The target is a bacterial L-fucose mutarotase.

Target sequence: MLKNIPKNISPALLKILCEMGHGDEIVIGDGNFPGASLNNNVIRYDSSDICDILDSILYLFPLDEYVDSPVALMATGSEYIGSPDIWKSYEGILKKHKFSGKISKIDRFDFYNRAKQAFGIIATGEGKIYANIILKKGVVK

Starting minibinder: GPPLSPEDEEARKRRKEAIYRKYMRELRALRREWRRNGPSPRERRRAQKRAYRRFLRAYRAEN

In silico complex, binder last:
Amino acid sequence: MLKNIPKNISPALLKILCEMGHGDEIVIGDGNFPGASLNNNVIRYDSSDICDILDSILYLFPLDEYVDSPVALMATGSEYIGSPDIWKSYEGILKKHKFSGKISKIDRFDFYNRAKQAFGIIATGEGKIYANIILKKGVVK
Amino acid sequence: GPPLSPEDEEARKRRKEAIYRKYMRELRALRREWRRNGPSPRERRRAQKRAYRRFLRAYRAEN
């Protein structure tokens, strides 16, 4: 165990977070996200609680300050009424970590394209739909 | 100095965005090269730090 590292961050995930440079992106996928078909660098998170791992990552991971939206969600289709409840949870977690920028919502094809180019994908067992999130790494101050 | 017109402020914003995009392209090119026959982790960090400092100087010059 290390001081100041959340216990749910595995050594494999920590290695990925450390290796990412400025502007690299990481995706956290819900249980329906096809991470393995999109990217060769998939890290399994053995839990259904995507908010828990997001919160833990943000203790270590600086968000890019040179773009308007270092955080992106997958836009809902016309079949979905309202916005997914988990998006409110994400806003709260991001605010907790002092993020005041914009959260973009990008269409599915654009989301998949960014996931293909991402440094890695965290695969979770999250059962809520539209829970996929992209984070763009900034620099440590 | 005097405040910039709306057109000049938009142009400044676009120049800053272009400086950032150029920097991102440089980083992507370095990382592609390193996937084949990359230098040590320390040398990679040094190269990225140099690129960041150049970017930051250009970016701040537009403020």

All structures and binding effects described here are computed predictions, not measurements.

Round 1 mutates the starting binder with Y20M and R31K, and computed binding goes down sharply. Both sites lie on helix 1, where Tyr20 hydrogen-bonds to target Asp64 and rests against target Tyr66 and Val67. Binder Arg31 reaches the target's Gly21, His22 backbone and Asp24, forming a salt bridge with the last. Methionine lacks the ring and hydroxyl, while lysine keeps the charge with fewer hydrogen-bond donors. Either loss could matter, but the variant has no reliable placement to inspect. The starting design remains the running best.

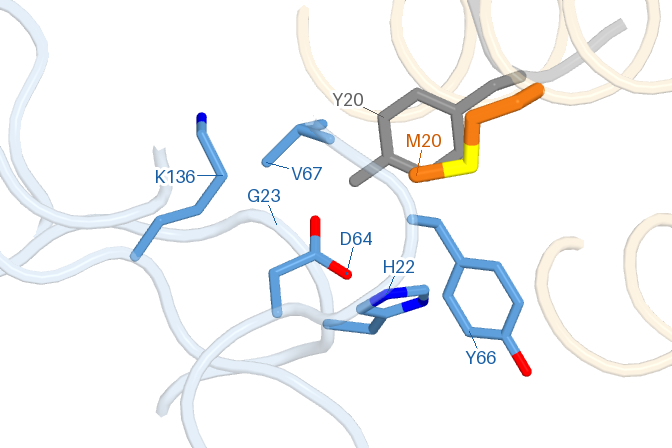
Y20M near target Asp64, Tyr66 and Val67, with the old side chain gray, the new one orange and target residues blue. Only one of the repeated predictions is pictured each time, with dashes for its possible hydrogen bonds; only those that persist from model to model count as bonds in the text.

Round 2 tries R31G and Y52D, which send computed binding far down. On binder helix 2, Tyr52 lies against target His22 and Val139 and hydrogen-bonds to target Tyr66. Aspartate would put a short, charged group where that ring sits, and glycine removes the side chain that pairs with target Asp24 and may loosen helix 1. Neither is kept.

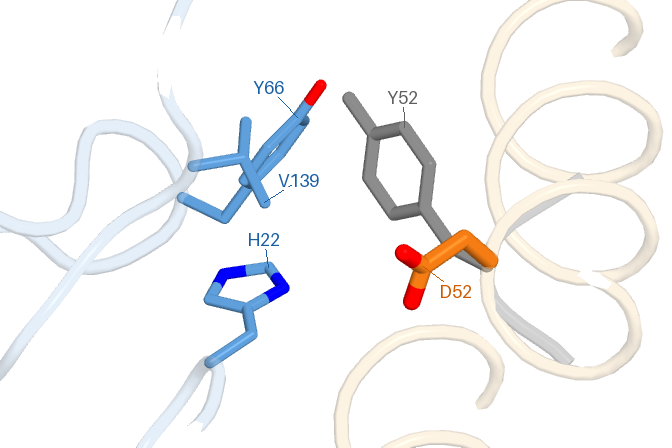
Y52D overlaid on the earlier design's pose, beside target His22, Tyr66 and Val139.

In round 3, R21E, Y23A and M24I bring a large drop in computed binding. Of these helix 1 residues, Arg21 has no lasting contact, Tyr23 packs and hydrogen-bonds with target His22, and Met24 covers target His22 and Gly23. Losing the ring and replacing flexible methionine with branched isoleucine plausibly spoils the fit around that histidine, though the individual effects cannot be separated.

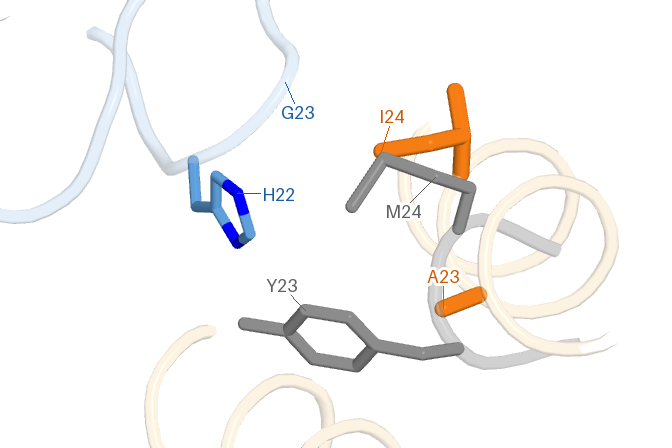
M24I and Y23A with target His22 and Gly23.

Round 4 introduces E9A and Y52F, and computed binding goes up. Binder position 9, on helix 1, makes no stable contact in either form. Binder Phe52 keeps the packing against target His22 and Val139 while giving up the hydrogen bond to target Tyr66, so the hydroxyl appears dispensable. Binder Tyr20 also gains packing against target Asp64. Neither mutation can be credited alone, and both enter the new running best.

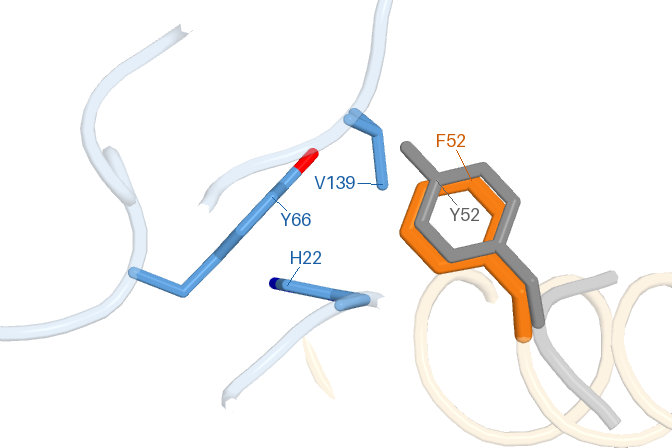
Y52F among target His22, Tyr66 and Val139.

With M24V and Q48N in round 5, computed binding goes down. Binder Met24 sits against target Gly23, whereas the shorter valine only grazes that residue and its neighbour His22. Position 48 on helix 2 stays out of contact. Elsewhere, binder Arg31 trades the target's Gly21 and His22 backbone for Phe119, binder Arg28 pairs with target Asp24, and binder Tyr20 meets target His22. These gains apparently fail to cover the losses, and the round 4 design stands.

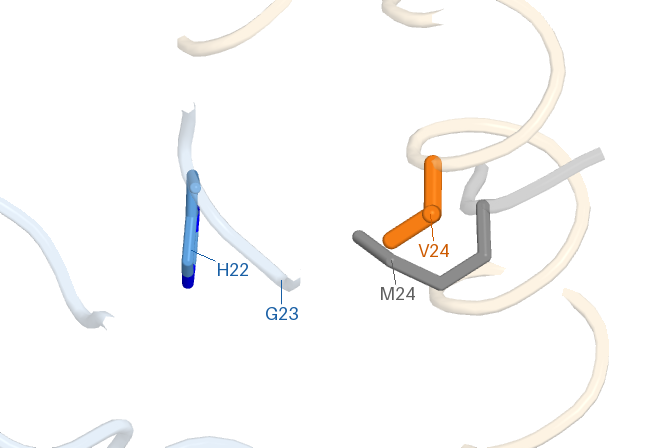
M24V beside target His22 and Gly23.

Round 6 combines Y20F, L56A and Y59F. Computed binding falls steeply. All three original binder side chains touch target Tyr66, with Tyr20 coming from helix 1 and the others from helix 2. The rings survive, but Phe20 cannot hydrogen-bond to target Asp64, and alanine offers much less nonpolar surface than leucine. Both are reasonable suspects, although the variant's position on the target is too uncertain to tell.

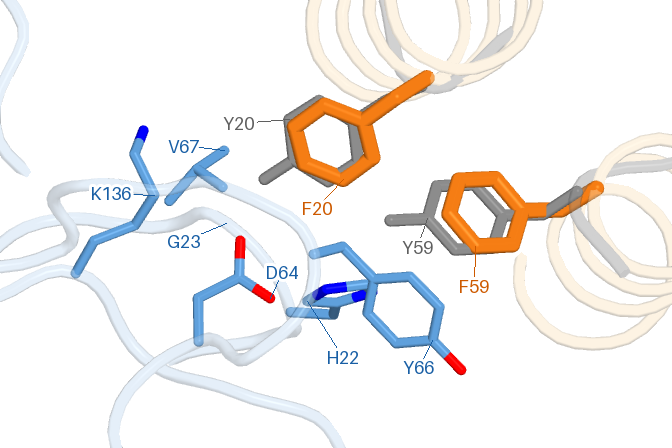
Y20F and Y59F with target Asp64, Tyr66 and Val67.

Y20G and L27Y follow in round 7, taking computed binding a long way down. Glycine strips away the binder side chain that spans target Asp64, Tyr66 and Val67, and it favours helices poorly. Further along helix 1, Leu27 only brushes target His22, and a bulkier tyrosine there does not rescue the design.

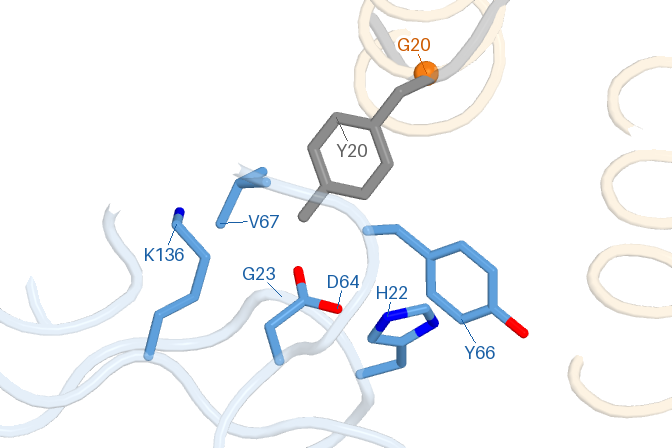
Y20G superimposed on the earlier design's pose, near target Asp64, Tyr66 and Val67.

Round 8 tests M24H and Y59V, and computed binding goes down heavily. Binder Met24 lies against target Gly23, where a pliable nonpolar chain probably fits better than a rigid, polar ring. On the other helix, valine would struggle to match the reach of binder Tyr59 toward target Tyr66. No dependable bound structure emerges, so both explanations are inferences.

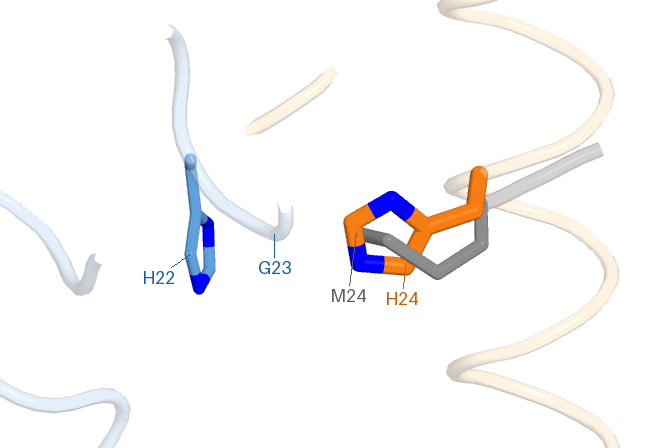
M24H next to target His22 and Gly23.

Round 9 makes the mutations Y23E and L56R, and computed binding declines. In the running best, binder Tyr23 gives target His22 both a ring and a hydrogen bond, and binder Leu56 leans on target Tyr66. Charged side chains are costly to remove from water, which may make them poor substitutes at these packing sites. The variant's own contacts are uncertain.

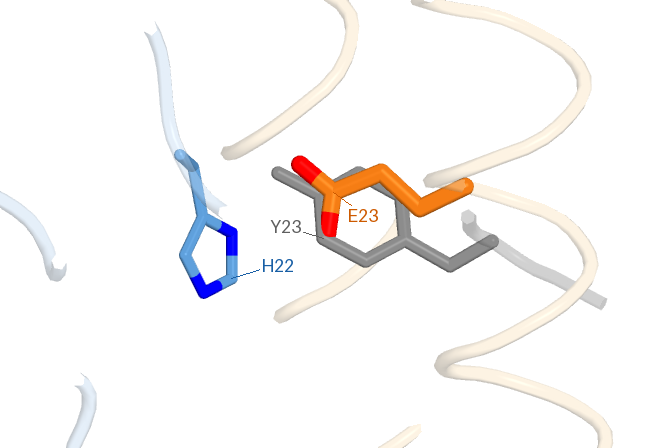
Y23E alongside target His22.

In round 10, R31M and F55G drive computed binding far down. Methionine is long but neutral, so it cannot reproduce binder Arg31's salt bridge to target Asp24 or its hydrogen bond to the target's His22 backbone. Glycine removes the binder Phe55 ring from target Tyr66 and may destabilize helix 2. The pair probably weakens separate parts of the interface at once.

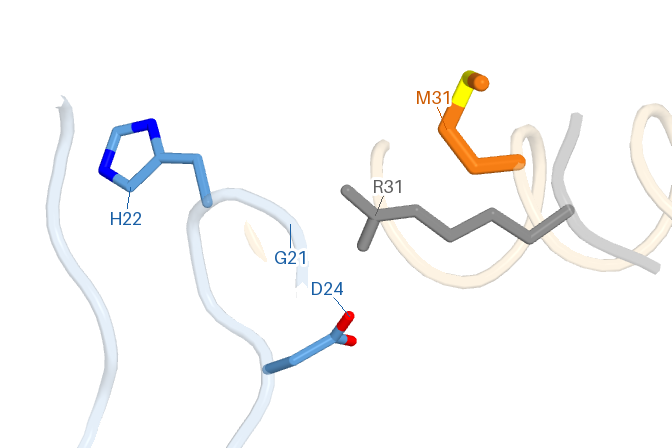
R31M placed on the earlier design's pose, with target Gly21, His22 and Asp24.

Round 11 pairs K13M with L56V, and computed binding goes down. Lys13, early in binder helix 1, forms a salt bridge with target Asp68 that methionine cannot make. Valine keeps binder position 56 nonpolar, but is less suited to a helix than leucine and may fall short of target Tyr66. The variant cannot be placed with confidence, and the round 4 design is still the running best.

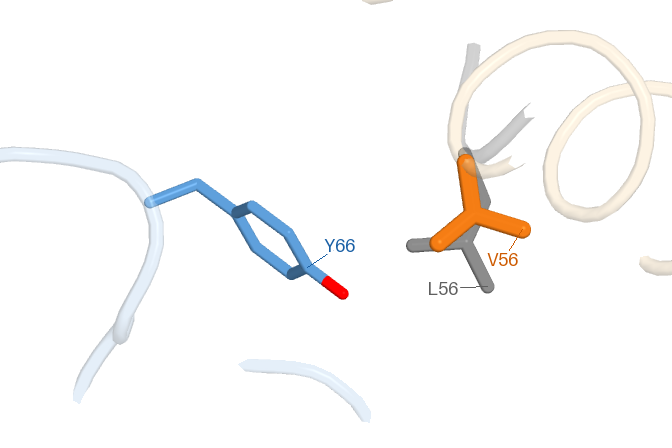
L56V beside target Tyr66.

Round 12 brings P41L, A47R and E62Q, and computed binding rises. None of these helix 2 positions holds a contact before or after. Instead, binder Leu27 settles against target His22, binder Trp34 gains target Glu19, and binder Arg31 moves from the target's Gly21 and His22 backbone to Phe119. Replacing proline may adjust the helix, and the more positive net charge may suit the acidic residues at this site, but the contacts do not establish a cause. This variant becomes the running best.

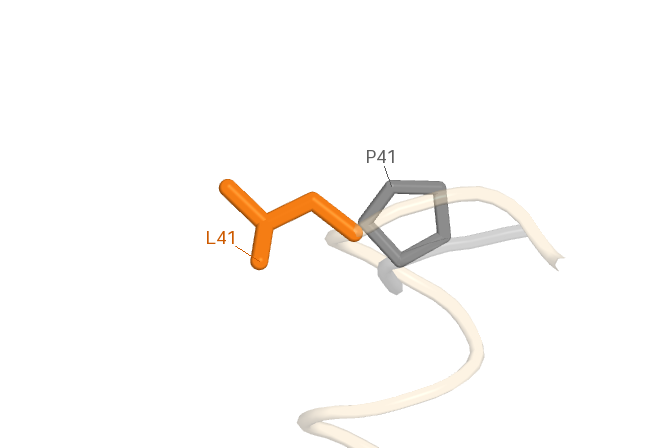
P41L, with no target residue close enough to be drawn.

After K13R, R44E and R45Q in round 13, computed binding is down by a wide margin. Although still positive, binder Arg13 does not maintain the salt bridge to target Asp68. On helix 2, Arg44 and Arg45 lightly touch target Glu19 and Cys18, respectively, and their replacements lose those contacts. Binder Arg31 also leaves target Phe119, and binder Trp34 leaves target Glu19. Repulsion between the new glutamate and Glu19 could contribute. Binder Glu17 no longer sits near the like-charged target Asp68, but any relief is insufficient.

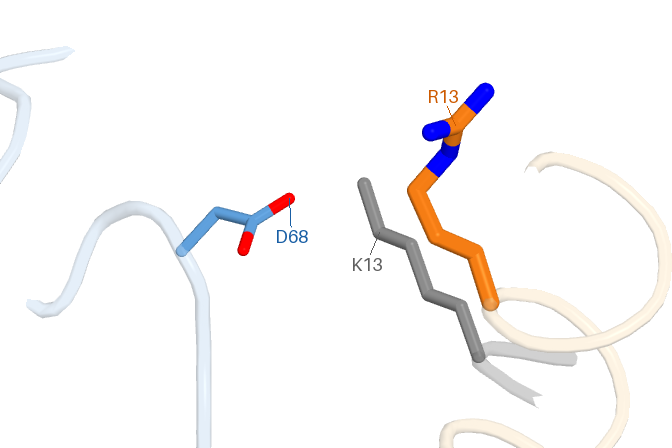
K13R with target Asp68.

Round 14 applies Y20M and L56Y, and computed binding drops greatly. As in round 1, methionine at binder position 20 forfeits the hydrogen bond to target Asp64 and the aromatic face toward target Tyr66 and Val67. Tyrosine in place of binder Leu56 may also crowd Tyr66. Replacing Tyr20 repeatedly accompanies large losses, though always alongside another mutation.

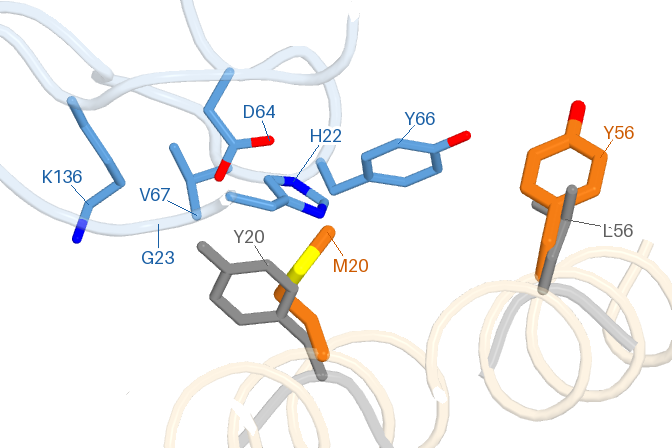
Y20M and L56Y overlaid on the earlier design's pose, near target Asp64, Tyr66 and Val67.

Round 15 tries L27Y and W34H on helix 1. Computed binding goes down sharply. Binder Leu27 now fits against target His22, and binder Trp34 spreads across target Glu19 and Phe119. Tyrosine may be too large for the first site, consistent with round 7, and histidine too small and polar for the second. The prediction gives no settled arrangement in which to check this.

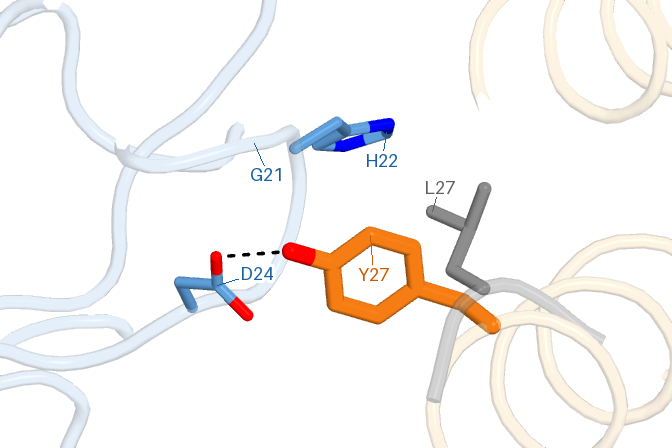
L27Y near target Gly21, His22 and Asp24.

In round 16, K13E, F52Y and F55N lower computed binding severely. Glutamate at binder position 13 would face target Asp68 with a like charge, and asparagine at 55 removes a ring from target Tyr66. Binder Phe52, which touches target His22, Tyr66 and Val139, reverts to tyrosine. Since the starting design accommodates that tyrosine, the other two mutations seem likelier causes.

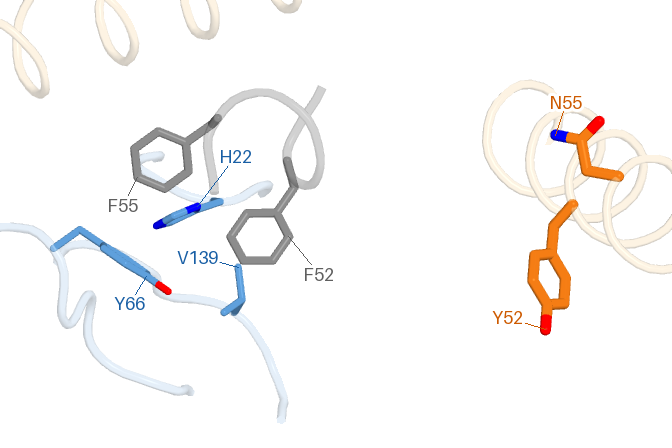
F52Y and F55N set on the earlier design's pose, with target His22, Tyr66 and Val139.

Round 17 introduces D8Q and P39L, and computed binding goes up. Binder position 8 is on helix 1 and position 39 is in the loop between the helices, and neither engages the target steadily before or after. The close approach of binder Glu17 to target Asp68 disappears, this time with the Lys13 salt bridge intact. Less repulsion or an altered loop could explain the gain, but neither is isolated. Both mutations join the running best.

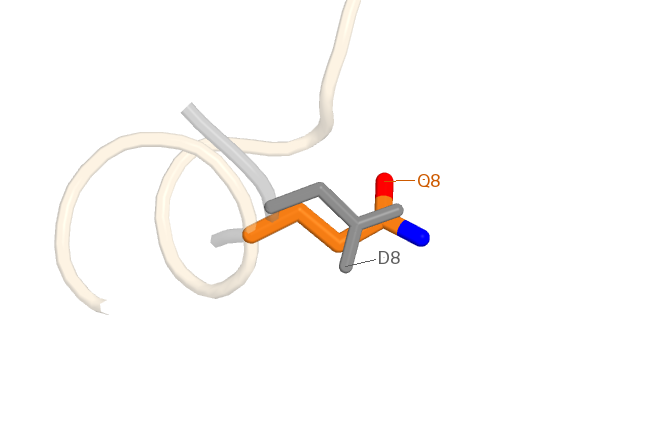
D8Q, with no target residue near enough to appear.

Round 18 combines R21D and M24V, and computed binding goes down. Position 21 on helix 1 has no stable contact in either form. Valine again only skims target His22 and Gly23, where methionine packs, suggesting that reach matters. Binder Arg28 gains a salt bridge to target Asp24, but target Glu19 loses its packing with binder Trp34 and its backbone hydrogen bond with binder Arg44. The mutations are dropped.

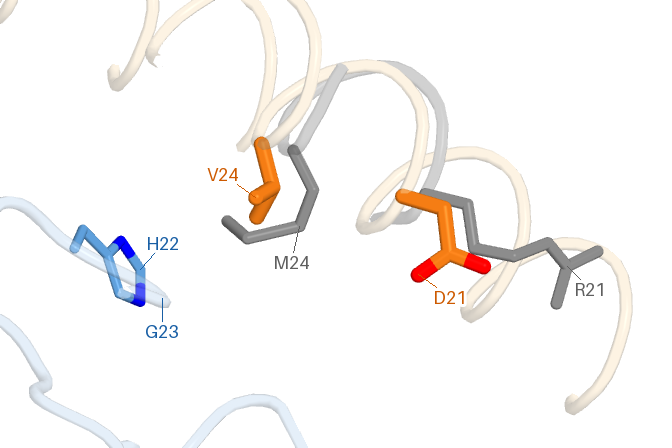
M24V and R21D with target His22 and Gly23.

The best design overall comes from round 17 and carries D8Q, E9A, P39L, P41L, A47R, Y52F and E62Q. Its computed binding is far above that of the start, and its interface is predicted with confidence.

Final sequence: GPPLSPEQAEARKRRKEAIYRKYMRELRALRREWRRNGLSLRERRRRQKRAFRRFLRAYRAQN

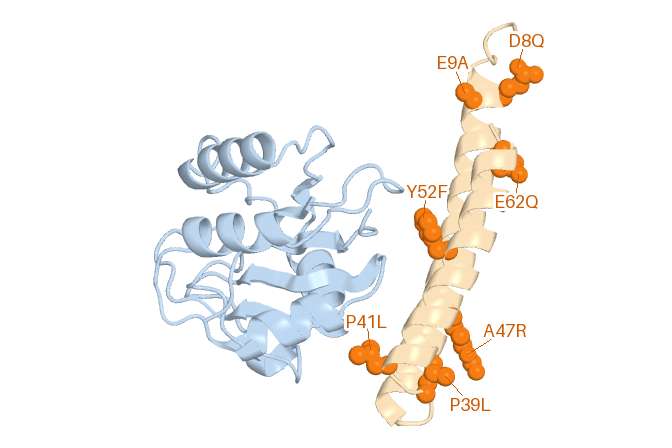
The final complex, with the target pale blue, the binder pale orange and side chains that differ from the start as orange spheres.

The predictions favour a binder that surrounds two target loop residues, His22 and Tyr66, with aromatic and nonpolar side chains. Around His22, that means binder Tyr23 for its ring and hydrogen bond, a long, flexible Met24, and Leu27. Around Tyr66, it means binder Phe55, Leu56 and Tyr59, together with Tyr20, which also hydrogen-bonds to target Asp64. Binder Phe52 bridges both patches without needing a hydroxyl, and Trp34 supplies a broad ring for target Glu19 and Phe119.

Positive side chains complete the modelled interface, with binder Lys13 pairing with target Asp68, and binder Arg31 and Arg44 with target Asp24. Every improving round removes an acidic residue outside the contact surface, and every round that adds one lowers computed binding. Because mutations always come in groups, this trend and the individual preferences remain inferences. The predictions favour keeping the contact residues while varying positions outside the interface, and they argue against shrinking the packing side chains, putting glycine or charges in their place, or removing the positive charges that face the target's aspartates.